Side-chain changes in a minibinder directed at SarZ

SarZ is a bacterial transcriptional regulator of the helix-turn-helix type. The site considered here is mostly helical, with adjoining loops and strands, and combines threonines, a small nonpolar patch and several basic side chains.

Target sequence: MAQEYEQLKLENQLCFPLYACSRKIVNAYNPYLKPLGLTYTQYIVFMVLWENESVKVGQLGEILSLDAGTLTPLLKRLEKEGYVTRERSKEDERVTMICITEKGNQLKECCKDIPLKMTENGIPLTEKESKELYRLLYKILG

Starting binder, 75 residues: GLEERYEDFLMRVFDRVEAYADRNGVDLDFVLLNGYPVFKEVLAERGLENSAEAYEREEVAEEVADAVLRRLFGQ

Modelled complex:
């Protein structure tokens, strides 16, 4: 008889629902971000900068779980558009600081309702379920 | 230093890759998230991982950008 491996069945793969949900949720932002000329990845970078005013590129990568080299082209585009500046640290020239500009801060007003719209239209979870999912996801992220 | 020249080179390569994406209506997040691993592969294959001299040459940036685009889009 052919050998069956339960551990290889898709229904038993935690990785698949995480992957599928991630794509679905990220794509749901597009109707709100595209008119602003923003990608999802640019949007989450702004959320960090709105809280922190300036960060090291390495810190930004750690917060967002992105390679610093992946962030560099994105940040250069944001600089060209006037949303951030890229500055060498006075204390260590090897360190690049990302500083939000006034234009970048003002973008917050255009984005302020997006989280509310996503809550209303995007994720069919109760508040209790959302809190538990949040806890579990960050446990996986470390 | 070498790190600064590497970063400048990376940005010049991605200026060209991004320009292609803009002209062809390609999702810039796709380029961002997939391009850097490919860029590192191209550098490794060409022996350019620590080549500060090469990083300053525009022709090298153009050749690397073309190689990245071929891998991302099959050109």
């Amino acid at each position: 008889m052919a050998q069956e491996y339960e551990q290889l069945k898709l229904e038993n793969q935690l990785c698949f629902p995480l992957y599928a949900c991630s794509r679905k949720i990220v794509n749901a932002y597009n109707p709100y971000l595209k008119p602003l000329g923003l990608t999802y990845t640019q949007y989450i970078v702004f959320m960090v900068l709105w809280e922190n005013e300036s960060v090291k590129v390495g810190q930004l990568g750690e917060i967002l779980s992105l390679d610093a080299g992946t962030l560099t082209p994105l940040l250069k585009r944001l600089e060209k558009e006037g949303y951030v500046t890229r500055e060498r640290s006075k204390e260590d020239e090897r360190v690049t600081m990302i500083c939000i500009t006034e234009k970048g801060n003002q973008l917050k007003e255009c984005c302020k309702d997006i989280p509310l719209k996503m809550t209303e239209n995007g994720i069919p979870l109760t508040e209790k379920e959302s809190k538990e999912l949040y806890r579990l996801l960050y446990k996986i992220l470390g | 230093g070498l790190e600064e020249r590497y970063e400048d080179f990376l940005m010049r390569v991605f200026d060209r890759v991004e320009a292609y994406a803009d002209r062809n209506g390609v999702d810039l997040d796709f380029v961002l998230l997939n391009g850097y691993p490919v860029f590192k592969e191209v550098l490794a294959e060409r022996g350019l991982e620590n080549s500060a001299e090469a990083y300053e040459r525009e022709e090298v940036a153009e050749e690397v950008a073309d190689a990245v685009l071929r891998r991302l889009f099959g050109q």

All structures and effects on binding are computed rather than measured. Initially, the binder's first helix lies against target Thr72, Pro73, Lys76 and Arg77, while its second meets target Thr39, Thr41 and the stretch from Asp67 to Leu74. Each trial alters the best design so far, called the template, and is compared with it.

Trial 1 makes D15G, with essentially no change in predicted affinity. Neither aspartate nor glycine holds a steady target contact at this first-helix position, which may explain the indifference. The template keeps Asp15.

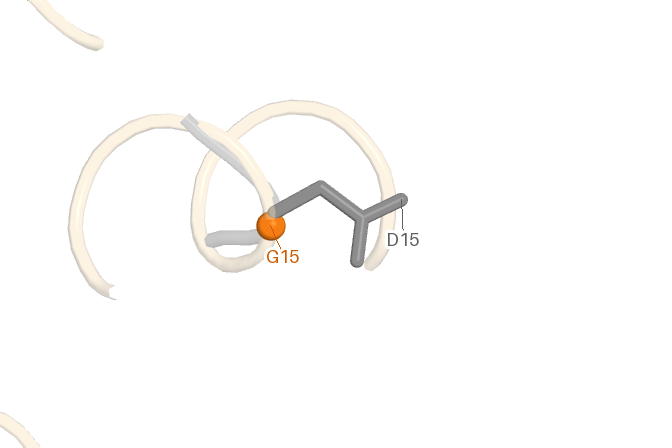
D15G, with the old binder laid onto the new pose and no target residue near enough to draw; close-ups show old side chains gray, new ones orange and target residues blue. Throughout, dashed lines are the polar contacts of just the one model drawn; some don't hold up in repeat predictions, and the text doesn't count them.

With M11I in trial 2, predicted affinity rises sharply. Isoleucine touches target Thr72 and Lys76, as methionine did, but its first-helix neighbors gain contacts: binder Glu7 with target Thr72, and binder Leu10 with target Gly69 and Pro73. The shorter, branched side chain may let the helix settle closer. This variant becomes the template.

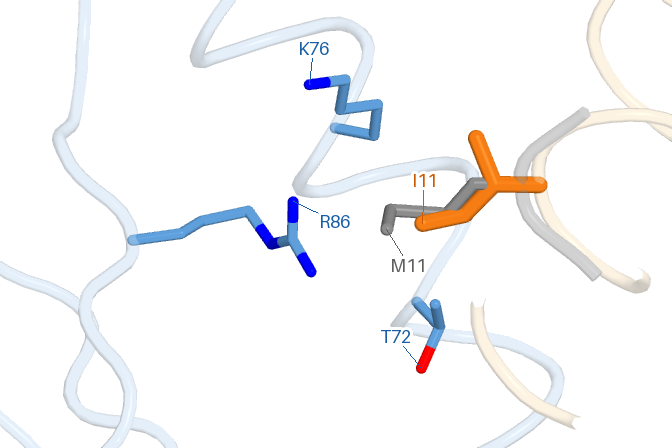
M11I beside target Thr72, Lys76 and Arg86.

For the binder carrying E4W, F14L, D22Y and K40R in trial 3, modelled association is strongly disfavored relative to the template. Binder Trp4 replaces a like-charge approach to target Glu93 with a hydrogen bond, and Leu14 still meets target Pro73. However, binder Tyr22 forfeits a salt bridge to target Arg77, binder Leu28 loses that arginine too, and Arg40 has no steady partner. Weaker engagement of the arginine may matter, but no mutation is isolated.

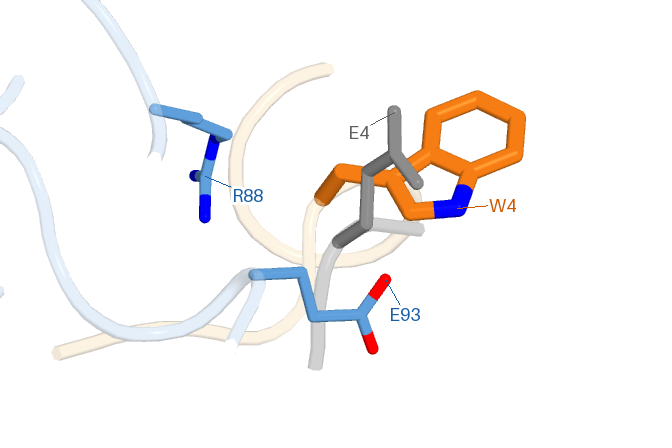
E4W beside target Arg88 and Glu93.

Trial 4 introduces D29T, and the binder is now predicted to bind far less readily. Binder Asp29, in the second helix, hydrogen-bonds to target Thr39 and Thr41 and to the backbone of Tyr40 and Thr41. Threonine, shorter and uncharged, probably cannot sustain this network, and the variant cannot be placed reliably on the target.

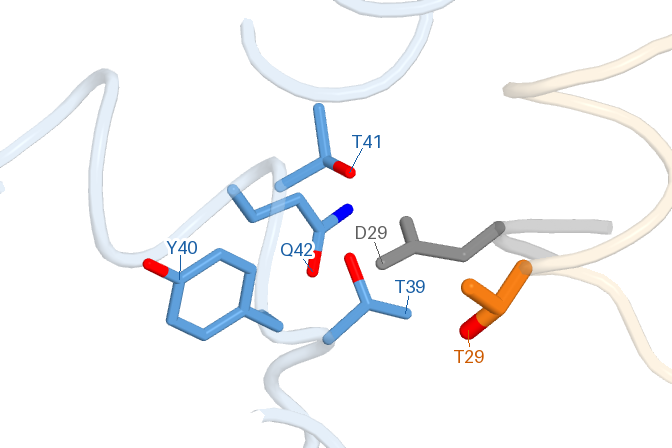
D29T laid onto the earlier pose, with target Thr39, Tyr40, Thr41 and Gln42.

Y36L, in trial 5, leaves predicted affinity greatly diminished. In the binder's second helix, Tyr36 covers target Asp67, Gly69 and Thr70, whereas leucine reaches only the first two. Binder Glu7 also loses its salt bridge to target Arg88, suggesting that the broad ring helps seat the whole binder.

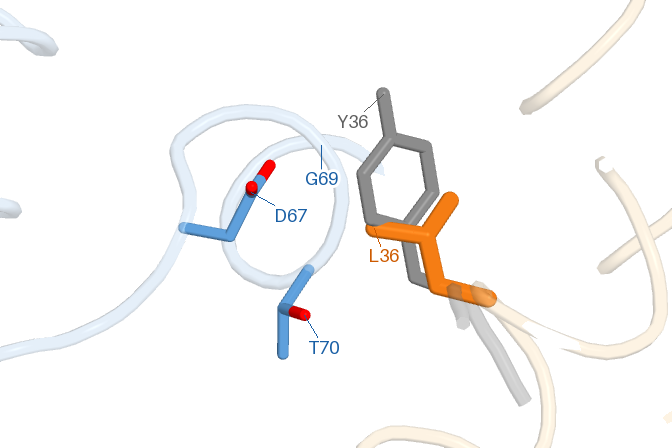
Y36L beside target Asp67, Gly69 and Thr70.

Trial 6 makes K40H, with a loss in predicted affinity. Binder Lys40, in the second helix, only grazes target Asp67, and histidine makes no steady contact. A long, positive side chain may offer useful attraction even at that distance.

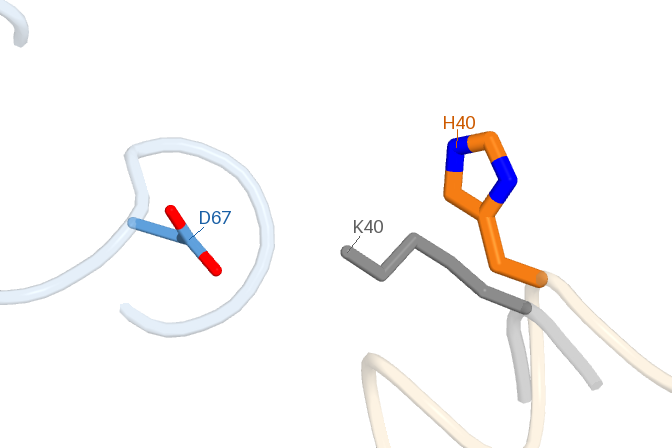
K40H near target Asp67.

With L32Y in trial 7, computed affinity rises. Both side chains reach from the second helix to target Pro73 and Leu74. The ring may cover this nonpolar patch more fully, although the unchanged partners do not establish why it helps. Tyr32 joins Ile11 in the template.

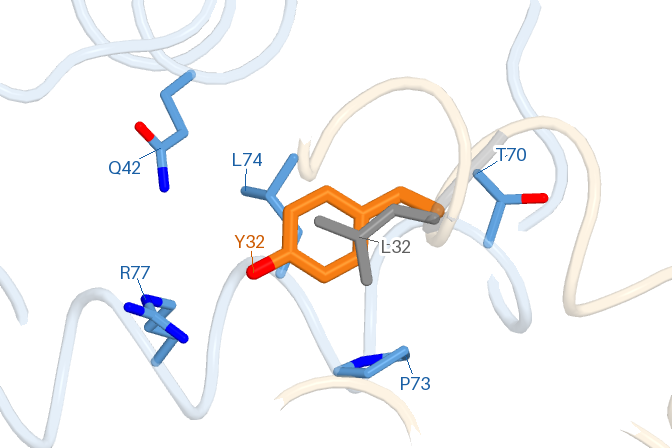
L32Y among target Gln42, Thr70, Pro73, Leu74 and Arg77.

For the binder carrying I11M, V42I, S51D and V60A in trial 8, predicted association is disfavored. Binder Met11 retains target Thr72 and Lys76 and adds Arg86, while the other positions have no steady target contact before or after. Trial 2 makes the return to methionine a plausible cause, though unproven in this combination. An extra contact need not mean a better design.

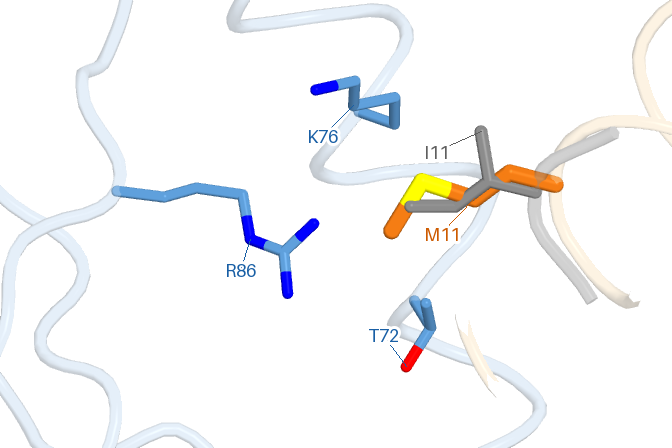
I11M beside target Thr72, Lys76 and Arg86.

Trial 9 introduces L10S, D22E, D29V and Y36L, and the binder is expected to bind far less readily. No reliable pose emerges. Serine shrinks the nonpolar surface that binder Leu10 offered to target Gly69, Thr72 and Pro73, valine cannot make the side-chain hydrogen bonds of binder Asp29, and Y36L was already costly alone. Their shares of the loss, and that of D22E, cannot be separated.

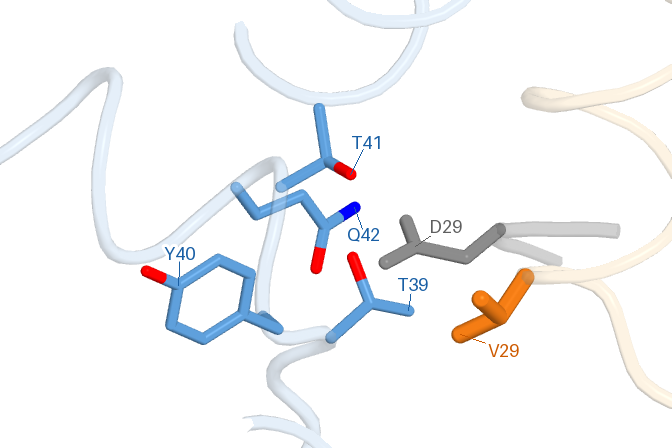
D29V laid onto the earlier pose, with target Thr39, Tyr40, Thr41 and Gln42.

D29F, in trial 10, leaves computed affinity greatly diminished, with no dependable placement of the binder. A bulky nonpolar ring replaces the carboxylate facing target Thr39 and Thr41, presumably depriving their polar groups of a partner.

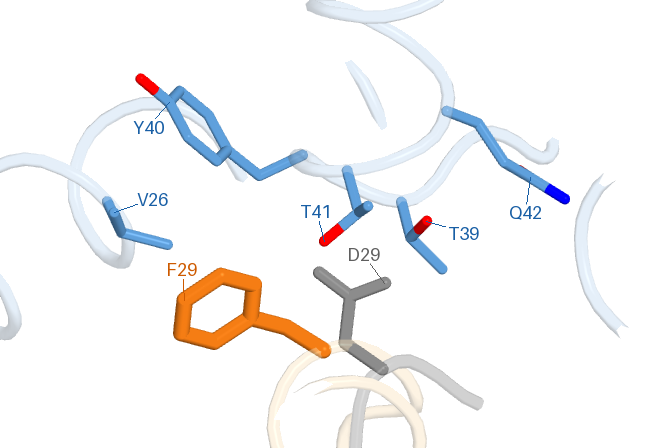
D29F with target Val26, Thr39, Tyr40, Thr41 and Gln42.

Trial 11 combines E4I, E7R, L10F and D27L, with a large loss in predicted affinity. In the template, Glu4 touches target Arg88, Glu7 forms salt bridges with target Arg86 and Arg88, and loop residue Asp27 brushes target Thr39. Charge reversal at binder position 7 could repel the arginines, and Phe10 could crowd the surface around target Gly69. The pose is too uncertain to confirm either idea.

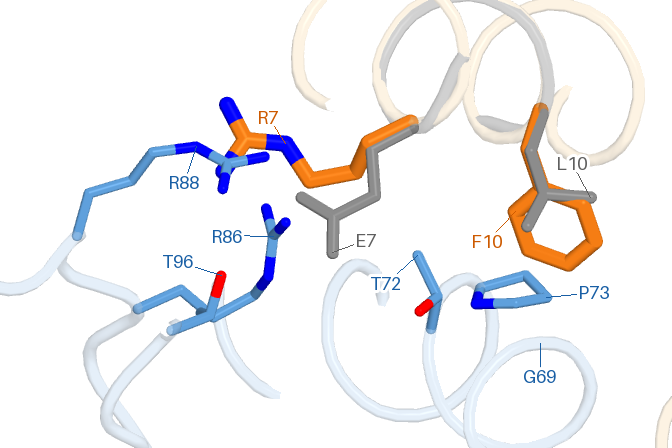
L10F and E7R laid onto the earlier pose, with target Gly69, Thr72, Pro73, Arg86, Arg88 and Thr96.

With F14V in trial 12, predicted affinity falls. Valine still touches target Pro73 from the first helix, but binder Leu10 loses target Thr72 and binder Tyr36 loses target Thr70. A large ring here seems to support the surrounding fit.

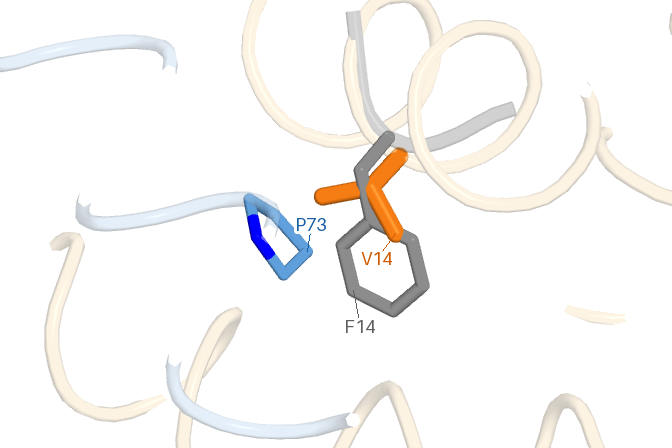
F14V beside target Pro73.

For the binder carrying E3K, F14W, V42I and V60A in trial 13, modelled association is favored over the template. Binder Lys3 hydrogen-bonds to the backbone of target Arg94, a residue that glutamate merely rested against. Binder Trp14 keeps the contact with target Pro73, and binder Glu18 now lies against target Arg77; Ile42 and Ala60 have no steady target partners. Aromatic faces suit proline rings, so tryptophan may contribute, but the gain belongs to the set. All four mutations enter the template.

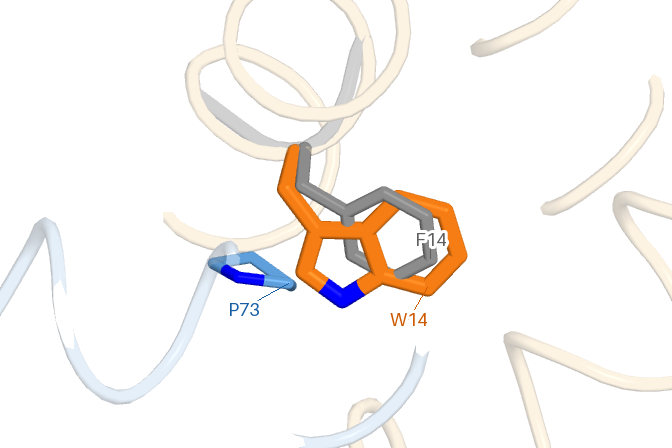
F14W beside target Pro73.

Trial 14 introduces E7Q, and the binder is predicted to bind less readily. Binder Glu7 forms a salt bridge with target Arg88, whereas glutamine only skims target Thr72. Binder Glu18 and Tyr36 also lose packing against target Arg77 and Thr70, respectively. Because size hardly changes, the missing charge is the likely cause.

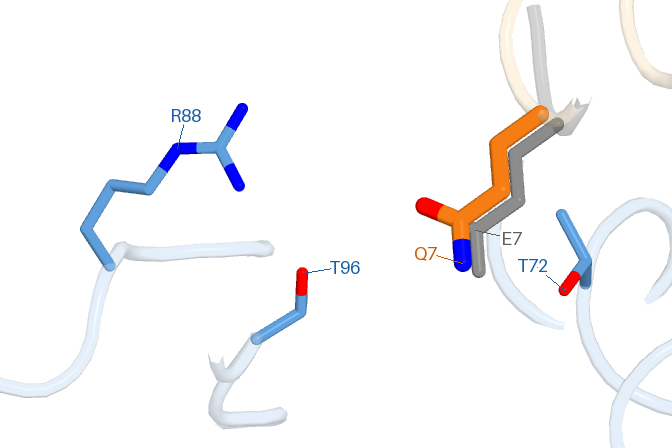
E7Q near target Thr72, Arg88 and Thr96.

D29N, in trial 15, leaves predicted affinity greatly diminished. Asparagine still hydrogen-bonds to target Thr41 and its backbone and touches Thr39, but loses the hydrogen bond to Thr39 and close packing with Thr41. So large a cost for so similar a shape suggests that the carboxylate itself matters, consistent with the threonine and phenylalanine results.

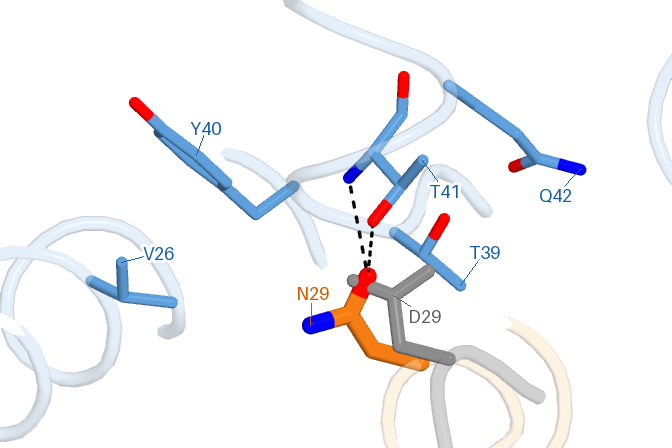
D29N with target Val26, Thr39, Tyr40, Thr41 and Gln42.

Trial 16 combines L10P, I11W, D29K and K40L, with a large loss in computed affinity and no trustworthy pose. Proline may distort the first helix, and tryptophan may crowd target Thr72 and Lys76. The binder also gives up its Asp29 carboxylate and the salt bridge that Lys40 makes to target Asp67 in this template. Any of these could contribute.

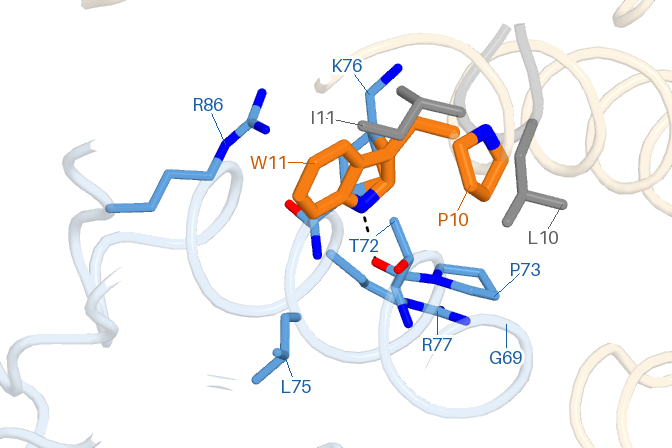
I11W and L10P with target residues including Gly69, Thr72, Pro73 and Lys76.

With L28F in trial 17, predicted affinity falls steeply. Binder Leu28, in the second helix, rests against target Arg77, whereas phenylalanine meets target Thr39 instead. The arginine also loses its packing with binder Glu18 and its salt bridge with binder Asp22. A new bridge from binder Glu7 to target Arg86 apparently cannot compensate.

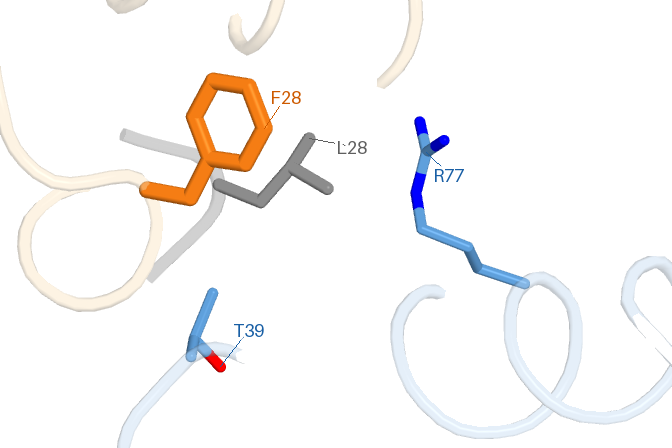
L28F with target Thr39 and Arg77.

The best design is therefore that of trial 13, which carries E3K, M11I, F14W, L32Y, V42I and V60A. It is predicted to bind far better than the starting binder, and its interface is modelled with confidence.

Final sequence: GLKERYEDFLIRVWDRVEAYADRNGVDLDFVYLNGYPVFKEILAERGLENSAEAYEREEAAEEVADAVLRRLFGQ

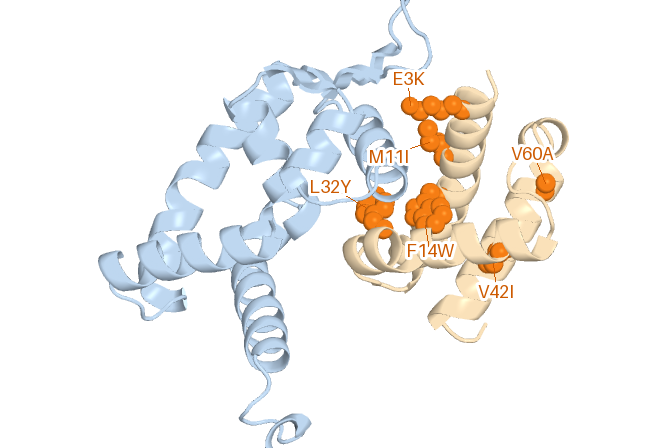
The final complex, with the target pale blue, the binder pale orange and side chains that differ from the start as orange spheres.

The predictions favor a binder that presents aspartate at position 29 to target Thr39 and Thr41; even asparagine is a poor substitute. Along the target stretch from Gly69 to Lys76, they favor aliphatic Leu10 and Ile11 on the binder, together with aromatic rings at position 14 and, as tyrosines, at 32 and 36.

Around this core, the favored binder complements the target's charges: its Glu7 pairs with target Arg88, its Lys40 with target Asp67, and its Glu18 and Asp22 with target Arg77, beside binder Leu28. Binder Asp15 bridges to target Lys80 in the final model, although it was dispensable at the start. The changes to avoid are replacing Asp29, shrinking the rings at 14 or 36, removing the charge at 7 or 40, and placing a bulky ring at 28.